Editing a nanobody against a PIN domain nuclease

The target is a PIN domain nuclease from unclassified Syntrophobacterales, possibly one domain of the full protein.

Target sequence: MIAVDTNILVRYAVKDDRRQTLLATNFLASHQCYVLKTVLLELIWVLSSPLGYQLGRAMVVGRVRHILGLPTVAMEEALQAAQALDWYLGLVQSCRLNQILTNDSGY

Starting nanobody, numbered sequentially rather than by an antibody scheme: EVQLVESGGGLVQAGGSLRLFCAASGFTVSDYHMAWLRQAPGKRREWVALILISGNLFYADSVKDRFTISRDNAKNTVSLQMNSLKPEDTAIYFCARMDPYGNILWGQGTQVTVSS

Here is the predicted structure of the unmutated complex.
Amino acid sequence: MIAVDTNILVRYAVKDDRRQTLLATNFLASHQCYVLKTVLLELIWVLSSPLGYQLGRAMVVGRVRHILGLPTVAMEEALQAAQALDWYLGLVQSCRLNQILTNDSGY
Amino acid sequence: EVQLVESGGGLVQAGGSLRLFCAASGFTVSDYHMAWLRQAPGKRREWVALILISGNLFYADSVKDRFTISRDNAKNTVSLQMNSLKPEDTAIYFCARMDPYGNILWGQGTQVTVSS
């Protein structure tokens, strides 16, 4: 099982470079991939940020759910991640998503 | 006081190179996702390059393979190396940071002009 890099997930989700999209698709199809919570947070930020791709929340959640639903992909604490995506889709602020995913109540 | 100050802009001929610098004060650059954006005359501000806290890098298609974002934690700076410059790269370049609440801190911008 391989911890997947954020770059691979962004290329798969955005499909902005045909060659890189094909490489990312093939990687996700041919390996047992593991998505860390930190990687999920980075993916959501890059897709949603006004300093990045600026995708709307519904589009971000749709792309992320598609990735996490792939048969070759496992998610760190999958139930917590699913709850965070439901909350993000229903809310306006990404800071609460970070709190749920990091499991660090001390800050 | 939290602030970003860009420098290194100027006039350069097409095909040339420039390196921009963004000096941060009041916070540590490695604690935030940092971005370069640009605004050409009469156009909307567009993102150019991102460096994440993790060190992962992302580029807009129009600058991919020509521009390189980097971070110097010892100097508390973010840089943009711009190679193979084109007239369409002419813009004011801004450094930016986003806080956890979605507020964006902008620098004042530095002008880059690429002559044909």

Every structure and outcome here is a computed prediction, untested by experiment.

Round 1 edits the binder's CDR2, with L to I at position 52 and S to L at position 54. L52 rests against the target's E42, W45 and V46, and S54 hydrogen bonds to E42. The variant scores far below the starting design, which remains the incumbent. No reliable pose emerges. Isoleucine branches closer to the backbone and may fit poorly, but the two edits are not separated here.

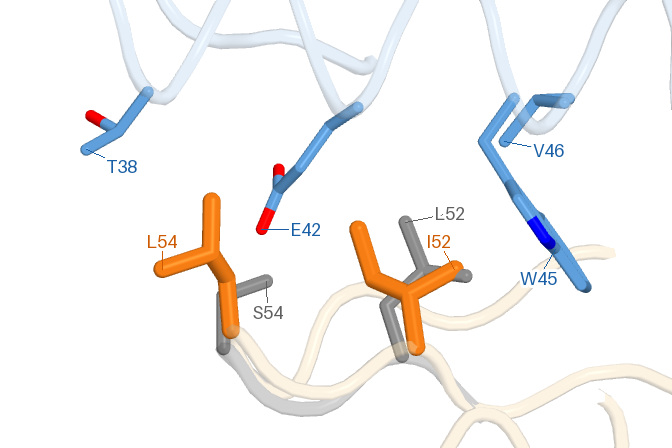
L to I at 52 and S to L at 54, overlaid on the earlier pose near target E42, W45 and V46, with old side chains gray, new ones orange and target residues blue. Only one of the repeated predictions is pictured each time, with dashes for its possible hydrogen bonds; the discussion ignores those that don't recur across predictions.

Round 2 tries L to Y at position 52 and F to K at position 58, where the CDR2 phenylalanine covers the target's T6, N7, V10 and V46. Binding is predicted to weaken sharply, and the placement is uncertain. Added bulk at 52 or a charge against the valines could be responsible.

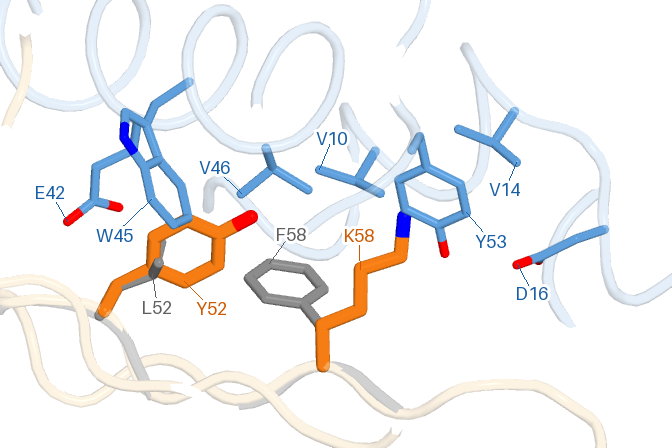
L to Y at 52 and F to K at 58, overlaid on the earlier pose near target V10, E42, W45 and V46.

Round 3 makes one edit, L to D at position 52, beside the target's E42, W45 and V46. It scores far below the incumbent, with no dependable pose. Aspartate probably sacrifices hydrophobic packing while bringing a negative charge near E42.

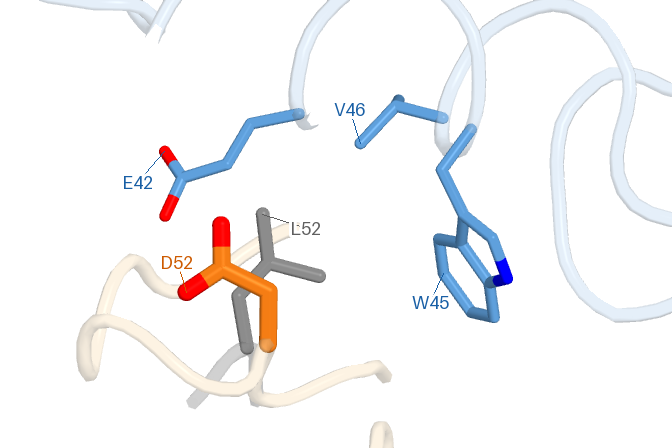
L to D at 52, overlaid on the earlier pose near target E42, W45 and V46.

Round 4 pairs S to L at position 54, the partner of target E42, with R to F at position 97, a CDR3 residue that only grazes target L51. The score is essentially unchanged, so the incumbent stays. L54 lies against E42 and hydrogen bonds to it through the backbone, F97 remains peripheral, and binder M98 and W106 lose contact with L51. Since L54 is tolerated here, isoleucine at 52 becomes the likelier cause of the loss in round 1.

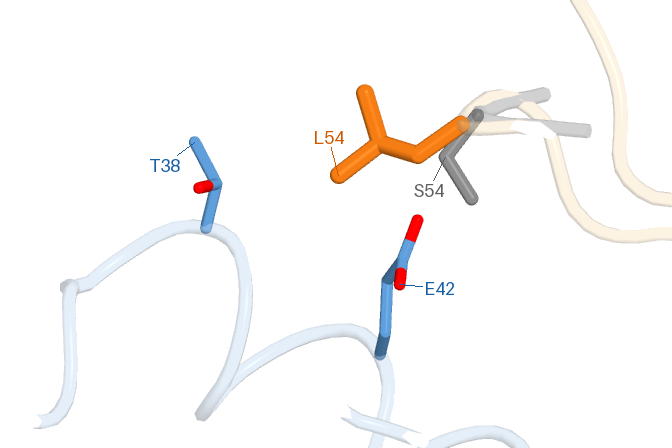
S to L at 54, with target T38 and E42.

Round 5 combines L to H at position 52, against target E42, W45 and V46, with P to S at position 100, where CDR3 just brushes target C95. Predicted binding weakens greatly, and no trustworthy pose results. A polar ring may be a poor substitute for leucine, though removing proline could also loosen CDR3.

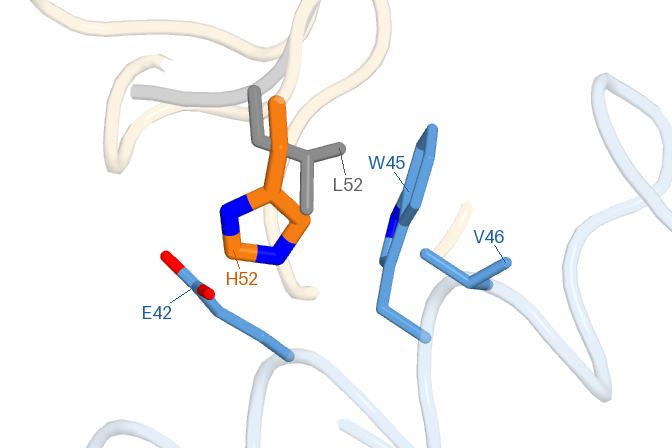
L to H at 52, overlaid on the earlier pose near target E42, W45 and V46.

Round 6 introduces L to K at position 52, S to K at position 54 and M to T at position 98. The first two residues contact target E42, while M98 in CDR3 lies on target P50 and L51. This design scores far below the incumbent and cannot be placed reliably. Lysines might be expected to suit E42, but any such attraction seems insufficient to offset the other changes.

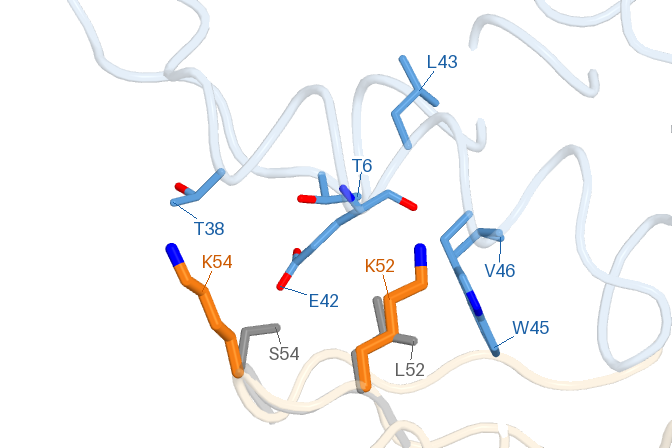
L to K at 52 and S to K at 54, overlaid on the earlier pose near target E42, W45 and V46.

Round 7 tests M to L at position 98 and I to V at position 104, two CDR3 residues touching the target's P50 and L51. Together they are predicted to weaken binding severely. The pose is uncertain, so the contacts offer no explanation, though both replacements have less reach.

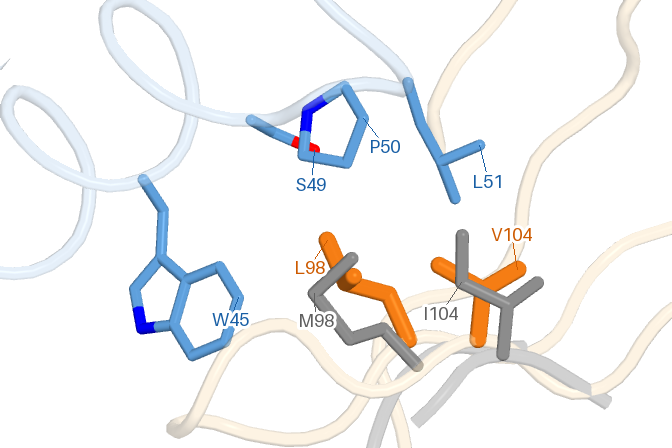
M to L at 98 and I to V at 104, with target W45, S49, P50 and L51.

Round 8 brings N to H at position 56 and M to E at position 98. N56 in CDR2 hydrogen bonds to the target's D5 and E42, and M98 rests on its P50 and L51. The variant scores above the incumbent and replaces it. H56 sits against target T6, while E98 lies against W45 and hydrogen bonds to W45 and S49. Glutamate may suit polar groups that methionine leaves unpaired, but neither edit can claim the gain alone.

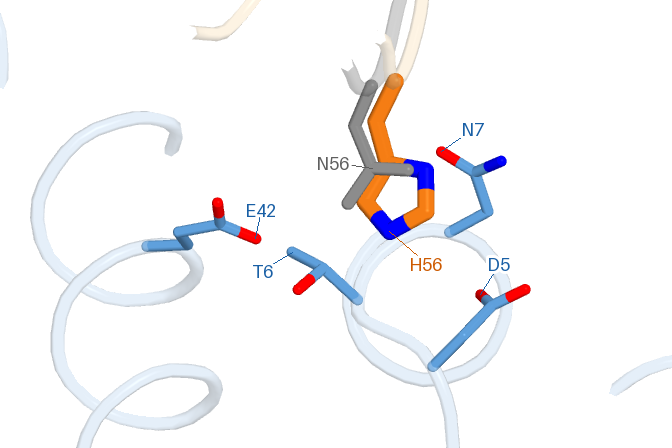
N to H at 56, with target D5, T6, N7 and E42.

Round 9 changes F to L at position 58, over the target's T6, N7, V10 and V46. Binding is predicted to strengthen, and the edit is kept. L58 touches only V10, the backbone of binder Y59 gains a hydrogen bond to target R11, and binder K64 loses its salt bridge to target D17. The smaller side chain may let this strand settle more comfortably against the target.

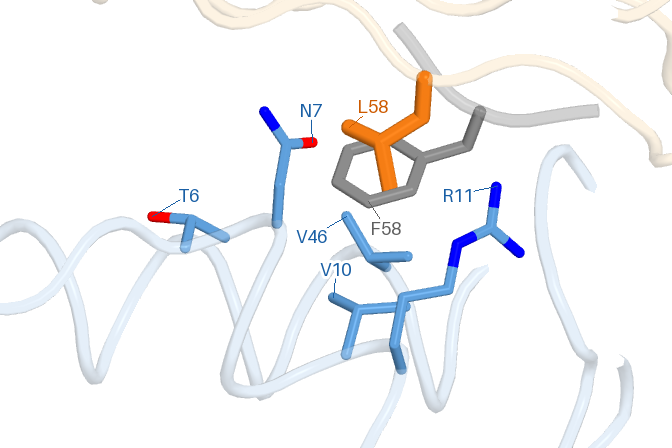
F to L at 58, with target T6, N7, V10, R11 and V46.

Round 10 makes L to Y at position 52 on its own. Here the leucine touches the target's T6, E42, W45 and V46. The score falls far below the incumbent's. The binder shifts, and Y52 keeps only E42. Binder W47 and H56 gain contacts, but the target's L51, V10 and R11 lose theirs with binder A35, L58 and Y59, respectively. The ring appears too large for the original fit.

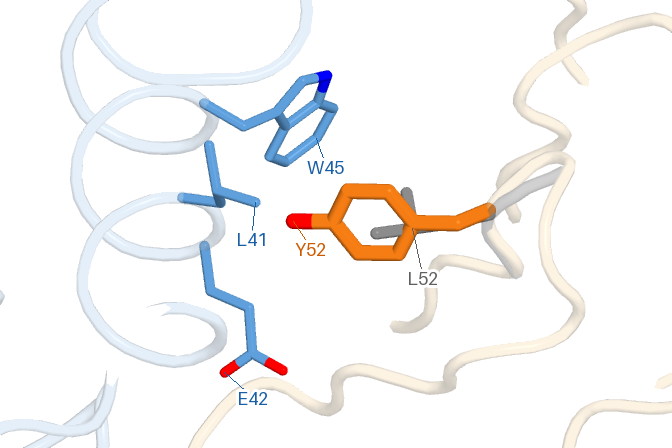
L to Y at 52, with the old binder overlaid on the new pose near target L41, E42 and W45.

Round 11 edits CDR1, with H to Y at position 33, against target W45, and A to P at position 35, against target L51. A large weakening of binding is predicted, with no credible pose. Tyrosine may crowd W45, or proline may distort the binder's strand.

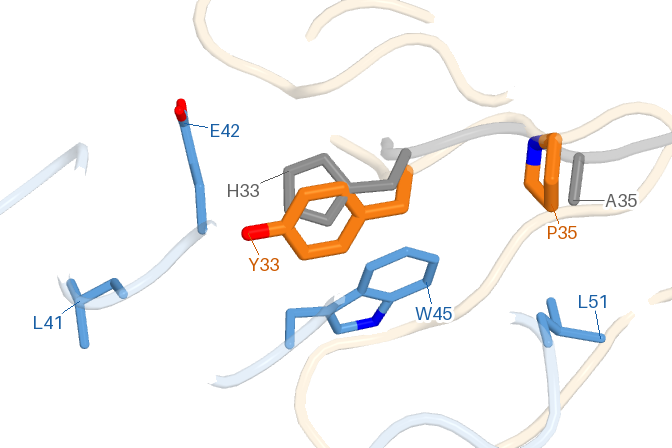
H to Y at 33 and A to P at 35, with target L41, E42, W45 and L51.

Round 12 tries H to Q at position 33, L to F at position 58 and Y to S at position 101. H33 touches target W45, L58 touches target V10, and Y101 in CDR3 has no consistent partner. The design scores far below the incumbent, and its placement is unclear. Restoring F58 undoes round 9, but earlier designs held a pose with it, so the other edits probably contribute.

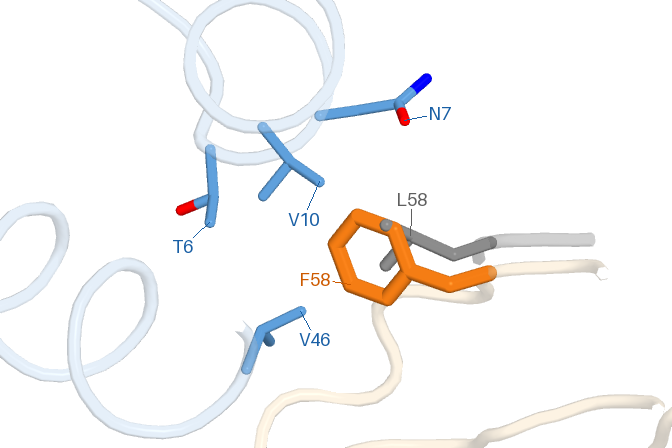
L to F at 58, with target T6, N7, V10 and V46.

Round 13 makes H to R at position 56, Y to I at position 59 and Y to D at position 101. In the incumbent, H56 touches target D5 and hydrogen bonds to T6 and E42, Y59 in CDR2 bonds to target R11 through its backbone, and Y101 has no lasting contact. Predicted binding strengthens, and all three edits carry forward. R56 forms salt bridges with D5 and E42 and rests on T6. I59 keeps the backbone bond, D101 stays unengaged, and binder L58 adds a contact with target V46. A positive charge between two acids is the most plausible cause, although it is not isolated.

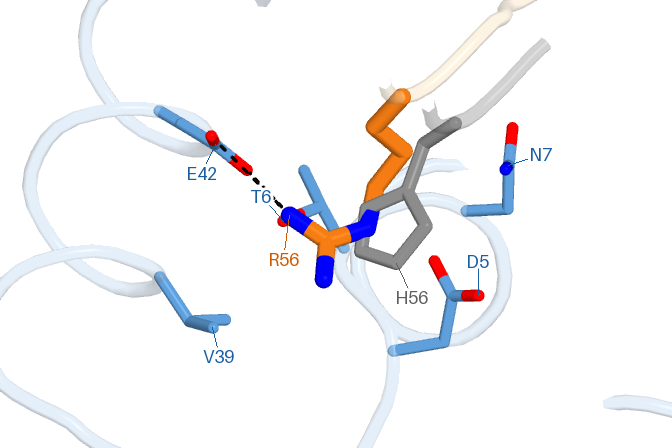
H to R at 56, with target D5, T6, N7, V39 and E42.

Round 14 tests R to K at position 56, which bridges target D5 and E42, and I to M at position 59, whose backbone bonds to target R11. It scores about level with the incumbent, which stays. K56 keeps both salt bridges and hydrogen bonds to T6, M59 keeps the backbone bond, and binder W47 picks up target L51. Charge at 56 and backbone position at 59 seem to matter more than the exact side chains.

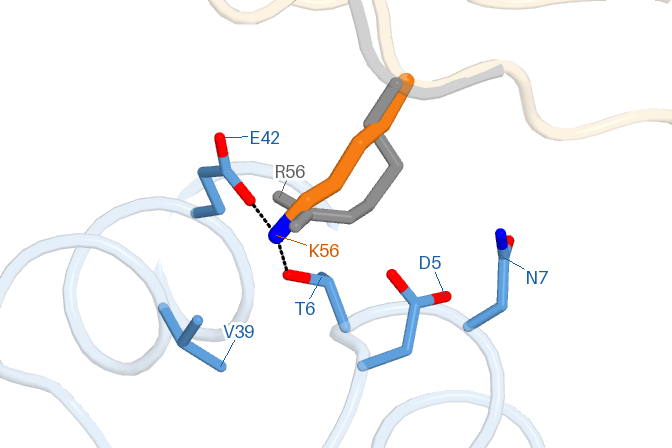
R to K at 56, with target D5, T6, N7, V39 and E42.

Round 15 combines L to Y at position 52, D to S at position 101 and I to F at position 104. L52 touches target E42 and W45, D101 has no regular partner, and I104 touches target L51. Binding is predicted to weaken substantially. Y52 adds T6, V46 and a hydrogen bond to N7, F104 adds P50, and S101 stays unengaged. Binder L58, however, loses target V10 and V46, so tyrosine may be gaining contacts at its neighbour's expense.

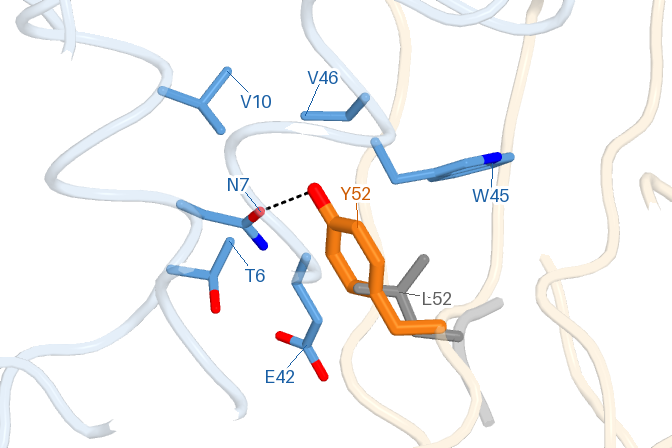
L to Y at 52, with target T6, N7, V10, E42, W45 and V46.

Round 16 introduces H to M at position 33, E to V at position 98 and P to W at position 100. H33 rests on target W45, E98 hydrogen bonds to W45 and S49, and P100 has no stable contact. The variant scores far below the incumbent and lacks a convincing pose. Valine's side chain cannot make glutamate's hydrogen bonds, which is one possible cause among three.

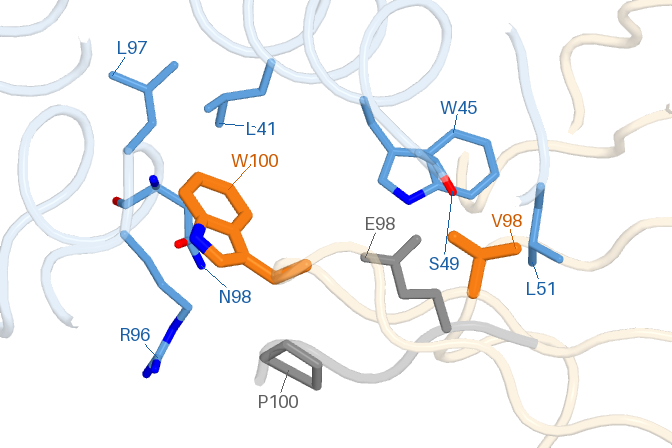
E to V at 98 and P to W at 100, overlaid on the earlier pose near target W45, S49, L51 and N98.

Round 17 changes L to I at position 57, a CDR2 residue whose backbone hydrogen bonds to target N7. Predicted binding hardly moves, and the edit is not kept. I57 makes the same bond, which probably depends little on the side chain.

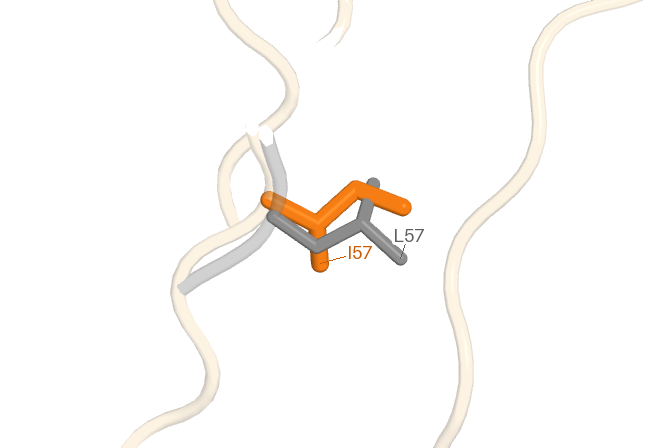
L to I at 57, with no target residue close enough to be drawn.

Round 18 tries L to F at position 58, E to I at position 98 and P to Y at position 100. L58 covers target N7, V10 and V46, E98 bonds to target W45 and S49, and P100 has no consistent partner. The score drops far below the incumbent's, with the pose unresolved. Extra bulk at 58 and the missing carboxylate at 98 are both suspects.

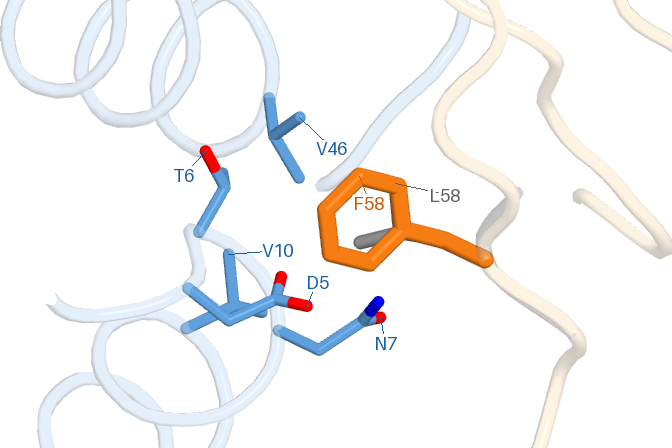
L to F at 58, overlaid on the earlier pose near target T6, N7, V10 and V46.

Round 19 makes H to L at position 33, L to H at position 58 and P to Y at position 100. H33 lies against target W45, L58 against target N7, V10 and V46, and P100 has no steady partner. These edits are predicted to weaken binding greatly. L33 adds L51, H58 hydrogen bonds to N7 but loses V10, and Y100 reaches the target's L41, W45 and N98. Binder W47 and I53 also gain contacts, while binder L50 and L52 both leave W45. The new contacts may be poor compensation for that disrupted packing.

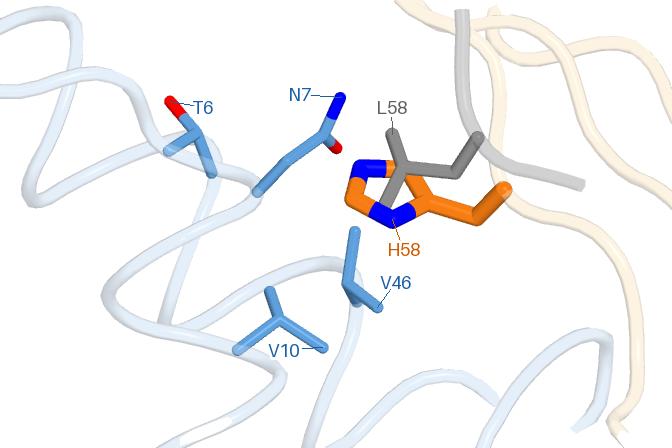
L to H at 58, with target T6, N7, V10 and V46.

The best design overall is the one from round 13, which scores far above the start and has a confidently predicted interface. It carries N to R at position 56, F to L at position 58, Y to I at position 59, M to E at position 98 and Y to D at position 101.

Final sequence: EVQLVESGGGLVQAGGSLRLFCAASGFTVSDYHMAWLRQAPGKRREWVALILISGRLLIADSVKDRFTISRDNAKNTVSLQMNSLKPEDTAIYFCAREDPDGNILWGQGTQVTVSS

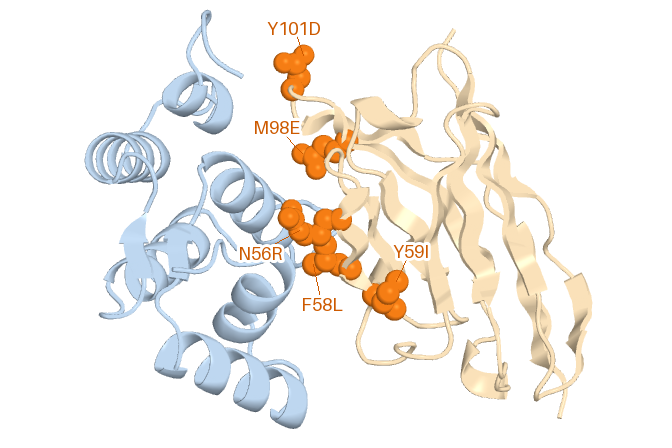
The whole final complex, with the target pale blue, the binder pale orange and side chains that differ from the start as orange spheres.

The predictions favor a binder that fits closely around the target's W45, V46 and L51. Binder H33, L50 and L52 meet W45, while A35, L37, A96, I104 and W106 surround L51, and W47 covers G52 and Y53. Leucine is preferred at 52, where every variant with a substitute scores far lower and aspartate and tyrosine each do so alone. Leucine is also favored over phenylalanine at 58, against target V10 and V46.

Among the polar contacts, the predictions favor arginine or lysine at binder position 56, between target D5 and E42, and glutamate at 98, bonded to target W45 and S49, though neither is tested alone. Positions 57 and 59 contribute backbone bonds to target N7 and R11 and appear to accept other hydrophobic side chains. Replacing H33 or P100 is best approached cautiously, since every such variant scores far lower, always alongside other edits. Above all, the predictions argue against bulky or charged side chains at 52, and against gaining contacts by displacing the leucines that already fit.